The target is a cupin domain-containing protein.

Target sequence: MHVADIVASPRRRAPMPGGPTAAVLTTAETSEQVAVVHVELSAGAVMPEHDHGASQIVLIPVAGSVELRHDGRVRTLTAGAAAAHIAVGERVGLANPGEEPASLVVVASPPAFARRLESWPPAGTD

Starting minibinder sequence: QTVYERQAKQADERFSGPQANFGKLFLAEAHGVKKLTAEDKADMKRLYPTVKKAYDARFGEGSFVNYLEIMREVIRRLRAAAQ

Co-folded model of the target and the binder:
Amino acid sequence: MHVADIVASPRRRAPMPGGPTAAVLTTAETSEQVAVVHVELSAGAVMPEHDHGASQIVLIPVAGSVELRHDGRVRTLTAGAAAAHIAVGERVGLANPGEEPASLVVVASPPAFARRLESWPPAGTD
Amino acid sequence: QTVYERQAKQADERFSGPQANFGKLFLAEAHGVKKLTAEDKADMKRLYPTVKKAYDARFGEGSFVNYLEIMREVIRRLRAAAQ
């Protein structure tokens, strides 16, 4: 059993303005099948459409709302109301067009996508 | 701190050189903080191929265009909501 504290976990930032931050909570050292990540999107944050390598992705909003963007279509995911599954190879983006911050729990299976996020610069330079 | 102020600071911190310069002009125009001069527009046009290539090399072909399009739309909506 492994329990991670979101606040105590190292947080990294996407290397573009308006990009999200991410704290990798569990890695392949914990499980060869899944990794867990906490993602924050400030007001106006954007992550463009991207793939996740060999990983499928589960998105669970935990505060506020985010837009999930796919092929020009937009779906809103609200904390307590929705979750999304992203298949291997599906390209999706995230946006927070609201004035309030939003956050999500993200599960990647297999864990390989979390290693991409660990390559981001530390968020402490914000 | 406004959304613009945060994002403009992030352009300096998260981009470097030509990317940071392009990003600041883009954000200032998109947020309505600055009406770009002819010189500003010429600078953005000159920088664009290099910035796009660097971004797309990291995030995938077409990613920079997609990023700019979504950023512009999100900023427009934030501005509309603030009025």

All structures and effects on binding described here come from computation, not experiment.

The first variant, p.Arg14Leu, replaces a helix 1 arginine that hydrogen-bonds to the target backbone and pairs with target Asp126, but also lies against the positively charged target Arg13. The predicted effect on binding is positive, and the variant becomes the running best. Leu14 gives up the polar contacts and stays against target Pro15 and Met16, while binder Leu27 reaches target Pro17. Relief of charge repulsion and a better match to this nonpolar patch probably outweigh the lost bonds.

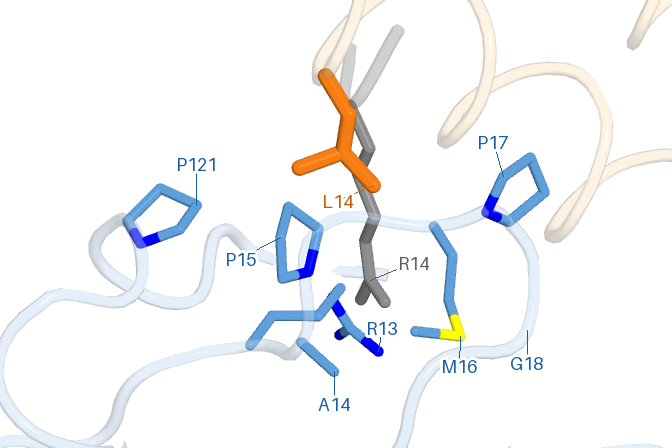
The p.Arg14Leu site, with the old side chain in gray, the new one in orange, and target residues, including Arg13, Pro15 and Met16, in blue. Only one of the repeated predictions is pictured each time, with dashes for its possible hydrogen bonds; the text counts only contacts that most of the models share.

The substitution p.Gln1Tyr alters the binder's first residue, which only grazes target Asp126. It yields a looser predicted binder and is dropped. Tyrosine makes the same marginal contact, so the interface offers no clear explanation.

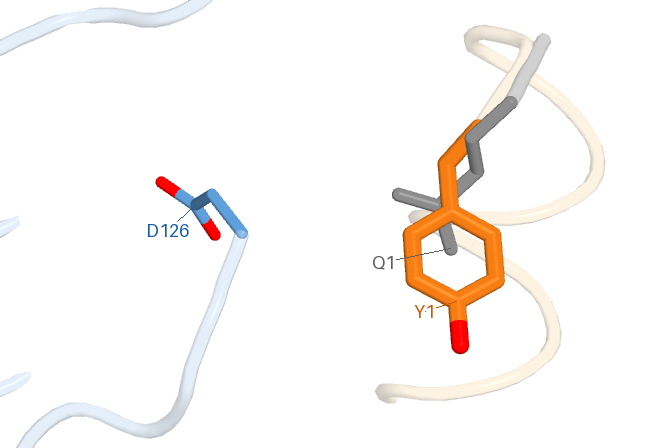
The p.Gln1Tyr site with target Asp126.

In p.Arg6Met/p.Val74Met, the original helix 1 arginine hydrogen-bonds to the backbone of target Ala43, and the helix 4 valine rests on target Gly44, Val46 and Pro97. This variant is predicted to leave the binder less able to bind. Met74 adds contact with target Ala95, but Met6 cannot keep the hydrogen bond, and binder Gln7 loses its bond to target Gly44. A loosened helix 1 may be the cause, though either substitution could be responsible.

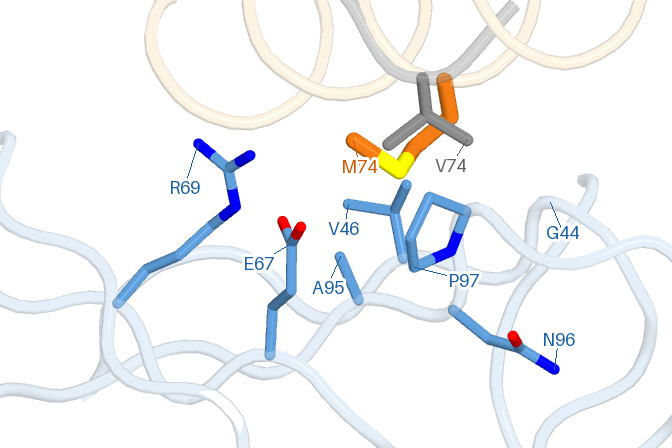
The p.Val74Met site with target Gly44, Val46, Ala95 and Pro97.

The pair p.Tyr67His/p.Glu73Asp lies in helix 4. Binder Tyr67 contacts target Met16, Val46 and Pro48 and hydrogen-bonds to the backbone of target Pro17, while binder Glu73 forms a salt bridge with target Arg69. The pair pushes predicted binding sharply downward. Both new residues keep these contacts, but Asp73 sits near the like charge of target Glu67, and binder Leu27 and Phe59 lose touch with target Pro17 and Met47, respectively. The smaller, more polar ring and the repulsion may each contribute.

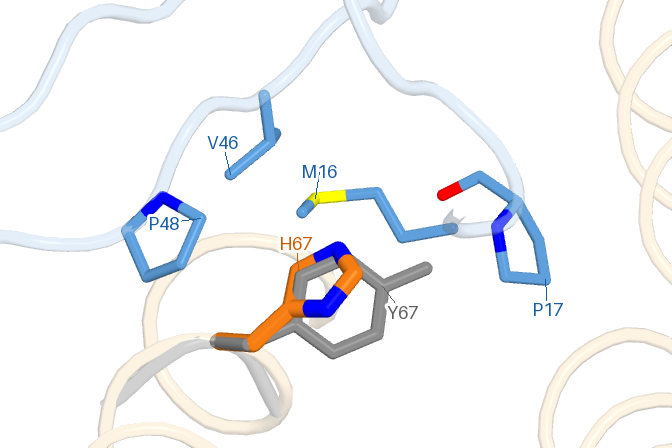
The p.Tyr67His site with target Met16, Pro17, Val46 and Pro48.

With p.Tyr67Ile, the same tyrosine, which spans target Met16 and Pro48, changes alone. The modelled effect on binding is strongly negative, so tyrosine stays. Ile67 touches target Val46, Met47 and Pro48 but loses target Met16 and the backbone hydrogen bond, and binder Tyr55 also loses packing. A short, branched side chain apparently cannot bridge the two target segments as tyrosine does.

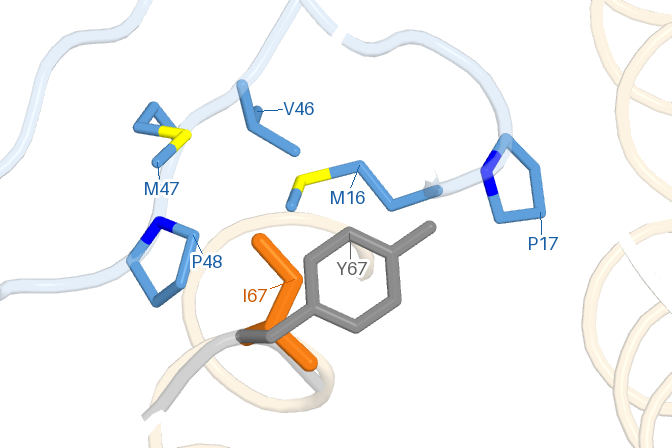
The p.Tyr67Ile site with target Met16, Pro17 and Val46 to Pro48.

The variant p.Asn21Arg/p.Gly23Tyr changes two helix 2 residues that have no consistent contact with the target. It yields a tighter predicted binder, and both substitutions are carried forward. Tyr23 now lies against target Pro17, whereas Arg21 remains unengaged. Aromatic rings pack well against proline, which makes Tyr23 a plausible contributor, but neither substitution is tested alone.

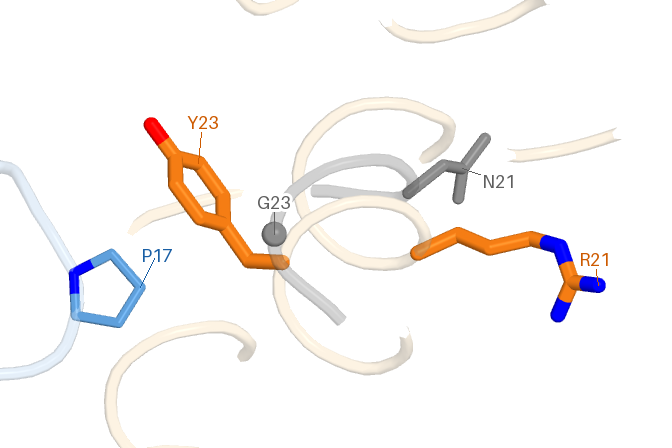
The p.Asn21Arg/p.Gly23Tyr sites with target Pro17.

In helix 3, p.Arg58Met replaces an arginine that leans on target Pro15. The binder is expected to be just as able to bind, and the running best is unchanged. Methionine preserves the contact, which suggests that it relies on the side chain's nonpolar portion more than its charge.

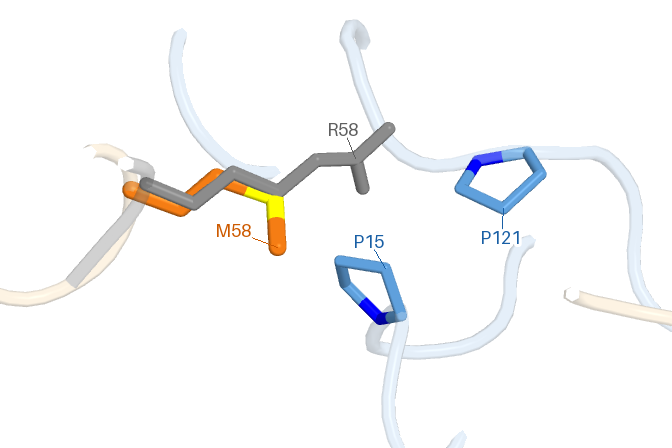
The p.Arg58Met site with target Pro15 and Pro121.

The substitution p.Glu13Asn affects a helix 1 glutamate that only brushes target Gly124 and Thr125. Predicted binding moves essentially nowhere, and glutamate is retained. Asn13 hydrogen-bonds to target Asp126, but a bond to the probably mobile end of the chain may be worth little.

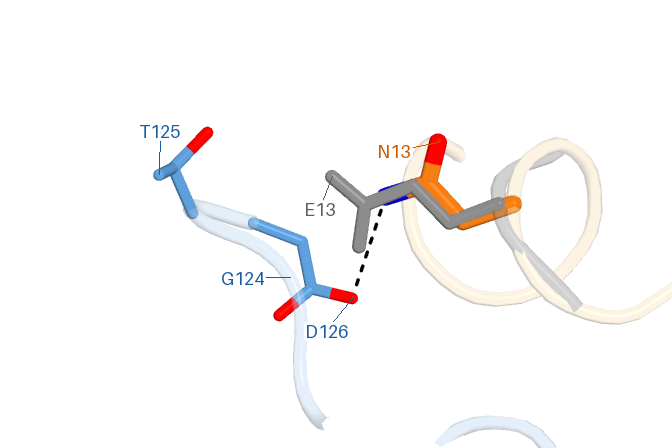
The p.Glu13Asn site with target Gly124, Thr125 and Asp126.

The variant p.Lys9Asn/p.Tyr67Val replaces a helix 1 lysine bonded to the backbone of target Thr125, along with the tyrosine that engages target Met16, Pro17 and Pro48. Its computed effect on binding is negative. Asn9 has no lasting contact, and Val67 retains only target Pro48. The result is consistent with a need for tyrosine's reach, although the lysine's share cannot be separated.

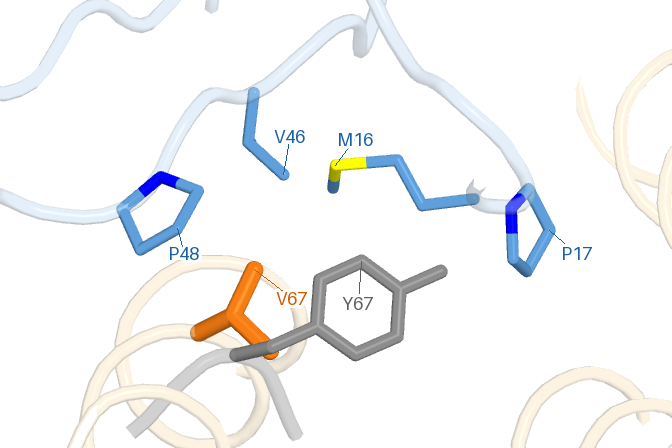
The p.Tyr67Val site with target Met16, Pro17, Val46 and Pro48.

In p.Lys9Pro/p.Leu78Lys, the same lysine changes together with a helix 4 leucine that covers target Pro97, Gly98 and Glu99. The pair yields a far looser predicted binder. The complex cannot be modelled reliably, so the new contacts are unknown. Proline may disrupt helix 1, and lysine may be a poor replacement for leucine's nonpolar surface.

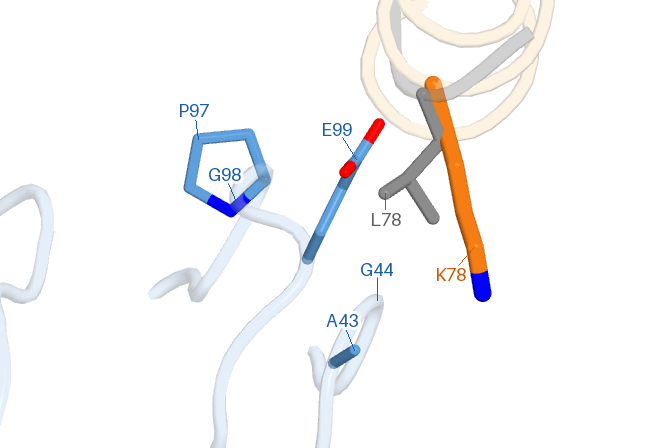
The p.Leu78Lys site with target Ala43, Gly44 and Pro97 to Glu99.

The substitution p.Tyr55Phe removes the hydroxyl from a helix 3 ring that touches target Met16. It is predicted to leave the binder better able to bind, and it joins the running best. Phe55 contacts both target Met16 and Pro48, while binder Arg6 and Asn66 regain hydrogen bonds to the backbone of target Ala43 and Glu49, respectively. A wholly nonpolar ring probably settles more easily on this hydrophobic surface.

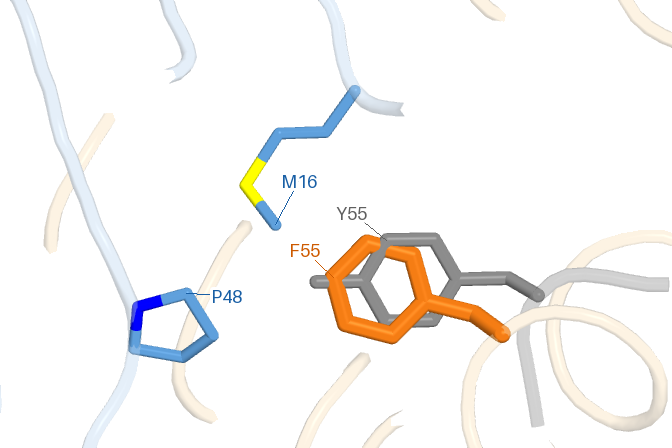
The p.Tyr55Phe site with target Met16 and Pro48.

The substitution p.Tyr23Phe makes the same chemical change in helix 2, where the ring rests on target Pro17. It pushes modelled binding neither up nor down, and tyrosine stays. Phenylalanine keeps the proline contact, so the hydroxyl appears dispensable here.

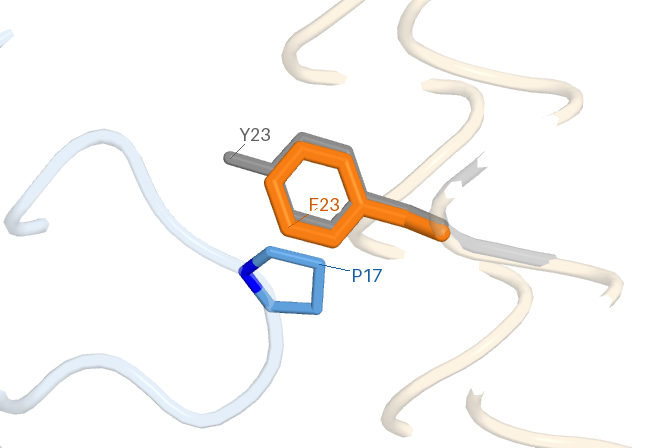
The p.Tyr23Phe site with target Pro17.

The pair p.Phe15Ser/p.Arg58Trp replaces a loop phenylalanine lying across target Pro15, Met16 and Pro17, and the helix 3 arginine, which touches target Pro15 and now bonds to the backbone of target Ser119. The predicted effect is neutral, and neither substitution is kept. Ser15 disengages, while Trp58 contacts target Pro15, Ser119 and Trp120. Packing gained at one position may offset packing lost at the other.

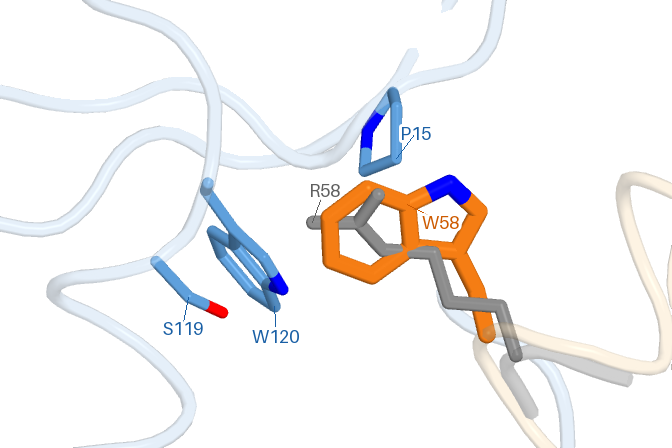
The p.Arg58Trp site with target Pro15, Ser119 and Trp120.

In p.Phe59Val/p.Asn66His, the original helix 3 phenylalanine contacts target Pro15, Met16 and Met47, and the helix 4 asparagine meets target Pro48 and Glu49, bonding to the latter's backbone. The pair yields a binder computed to be equivalent to the running best and is not adopted. Val59 retains only target Met16, and His66 just skims target Pro48. A new hydrogen bond from binder Ser63 to the backbone of target Glu49 may partly compensate.

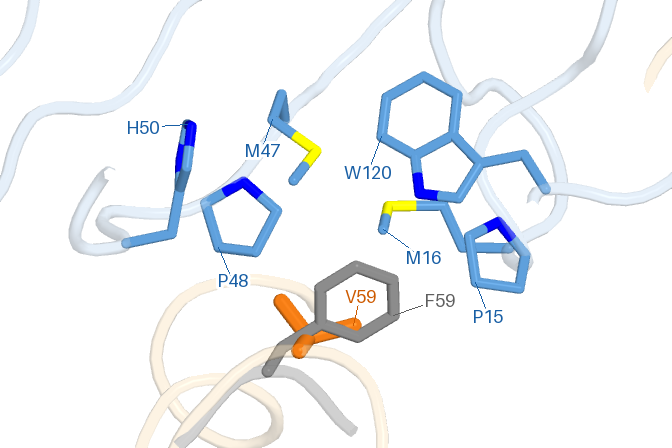
The p.Phe59Val site with target Pro15, Met16, Met47 and Pro48.

The substitution p.Met71Ser shortens a helix 4 side chain that sits against target Val46. The binder is expected to remain just as able to bind, and methionine is retained. Ser71 hardly reaches that valine, but binder Tyr67 now contacts it, perhaps making up the difference.

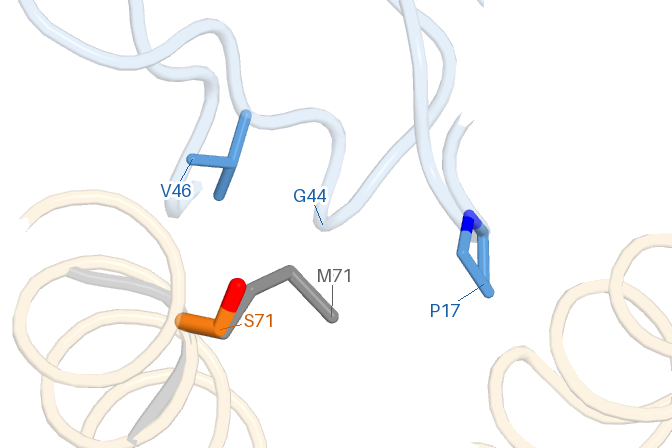
The p.Met71Ser site with target Pro17, Gly44 and Val46.

The variant p.Gln7Leu/p.Tyr48Lys changes a helix 1 glutamine that touches target Gly18 and bonds to the backbone of target Gly44, plus a helix 3 tyrosine without persistent target contact. Predicted binding goes essentially nowhere, and the running best stands. Leu7 makes only glancing contacts, Lys48 stays unengaged, and binder Val3, Ala11 and Phe15 each lose some packing. The contacts do not explain why these losses are tolerated.

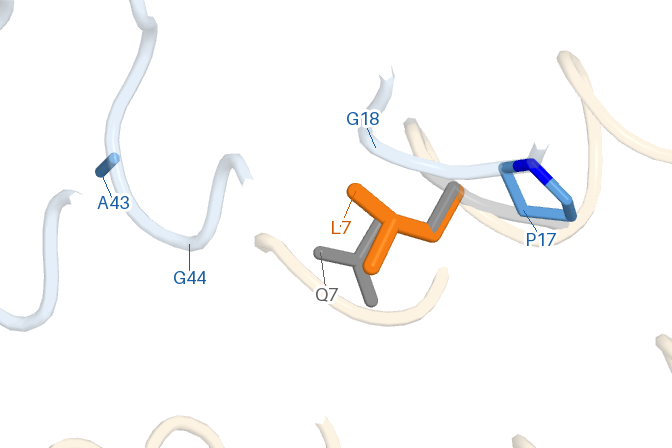
The p.Gln7Leu site with target Pro17, Gly18, Ala43 and Gly44.

The best design overall is p.Arg14Leu/p.Asn21Arg/p.Gly23Tyr/p.Tyr55Phe. Its interface is modelled with confidence, and its predicted binding is far better than that of the starting design.

Final sequence: QTVYERQAKQADELFSGPQARFYKLFLAEAHGVKKLTAEDKADMKRLYPTVKKAFDARFGEGSFVNYLEIMREVIRRLRAAAQ

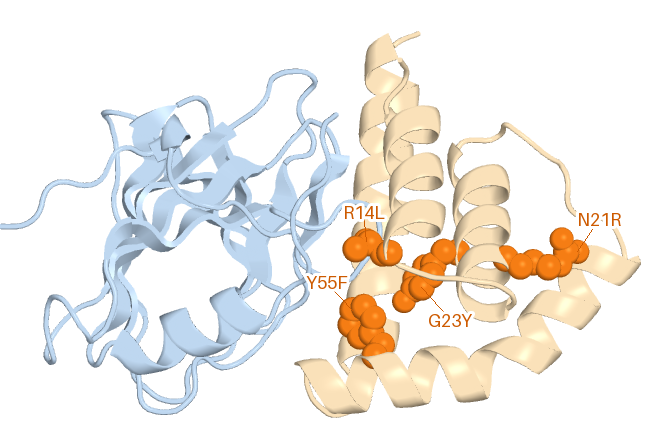
The whole final complex, with the target in pale blue, the binder in pale orange, and side chains that differ from the start as orange spheres.

The predictions favor a binder that covers the target's Pro15–Met16–Pro17 loop and nearby Pro48 with nonpolar and aromatic side chains. On the binder, this means leucine rather than arginine at position 14, phenylalanine rather than tyrosine at 55, and tyrosine at 67, where it spans both target segments and bonds to the backbone. Tyrosine and phenylalanine serve equally at position 23, although both are tested only alongside Arg21. Around this core, binder Val74 and Leu78 supply nonpolar contact near target Pro97, binder Arg6 bonds to the backbone of target Ala43, and binder Glu73 and Arg77 pair with target Arg69 and Glu67, respectively. The individual contributions of these outer residues are not isolated.

Binder positions 7, 13, 15, 48, 58, 59, 66 and 71 accept the substitutions tried, several only in pairs, without predicted gain. The predictions disfavor smaller side chains at 67, tyrosine at 1, and the combinations of methionines at 6 and 74 or proline at 9 with lysine at 78.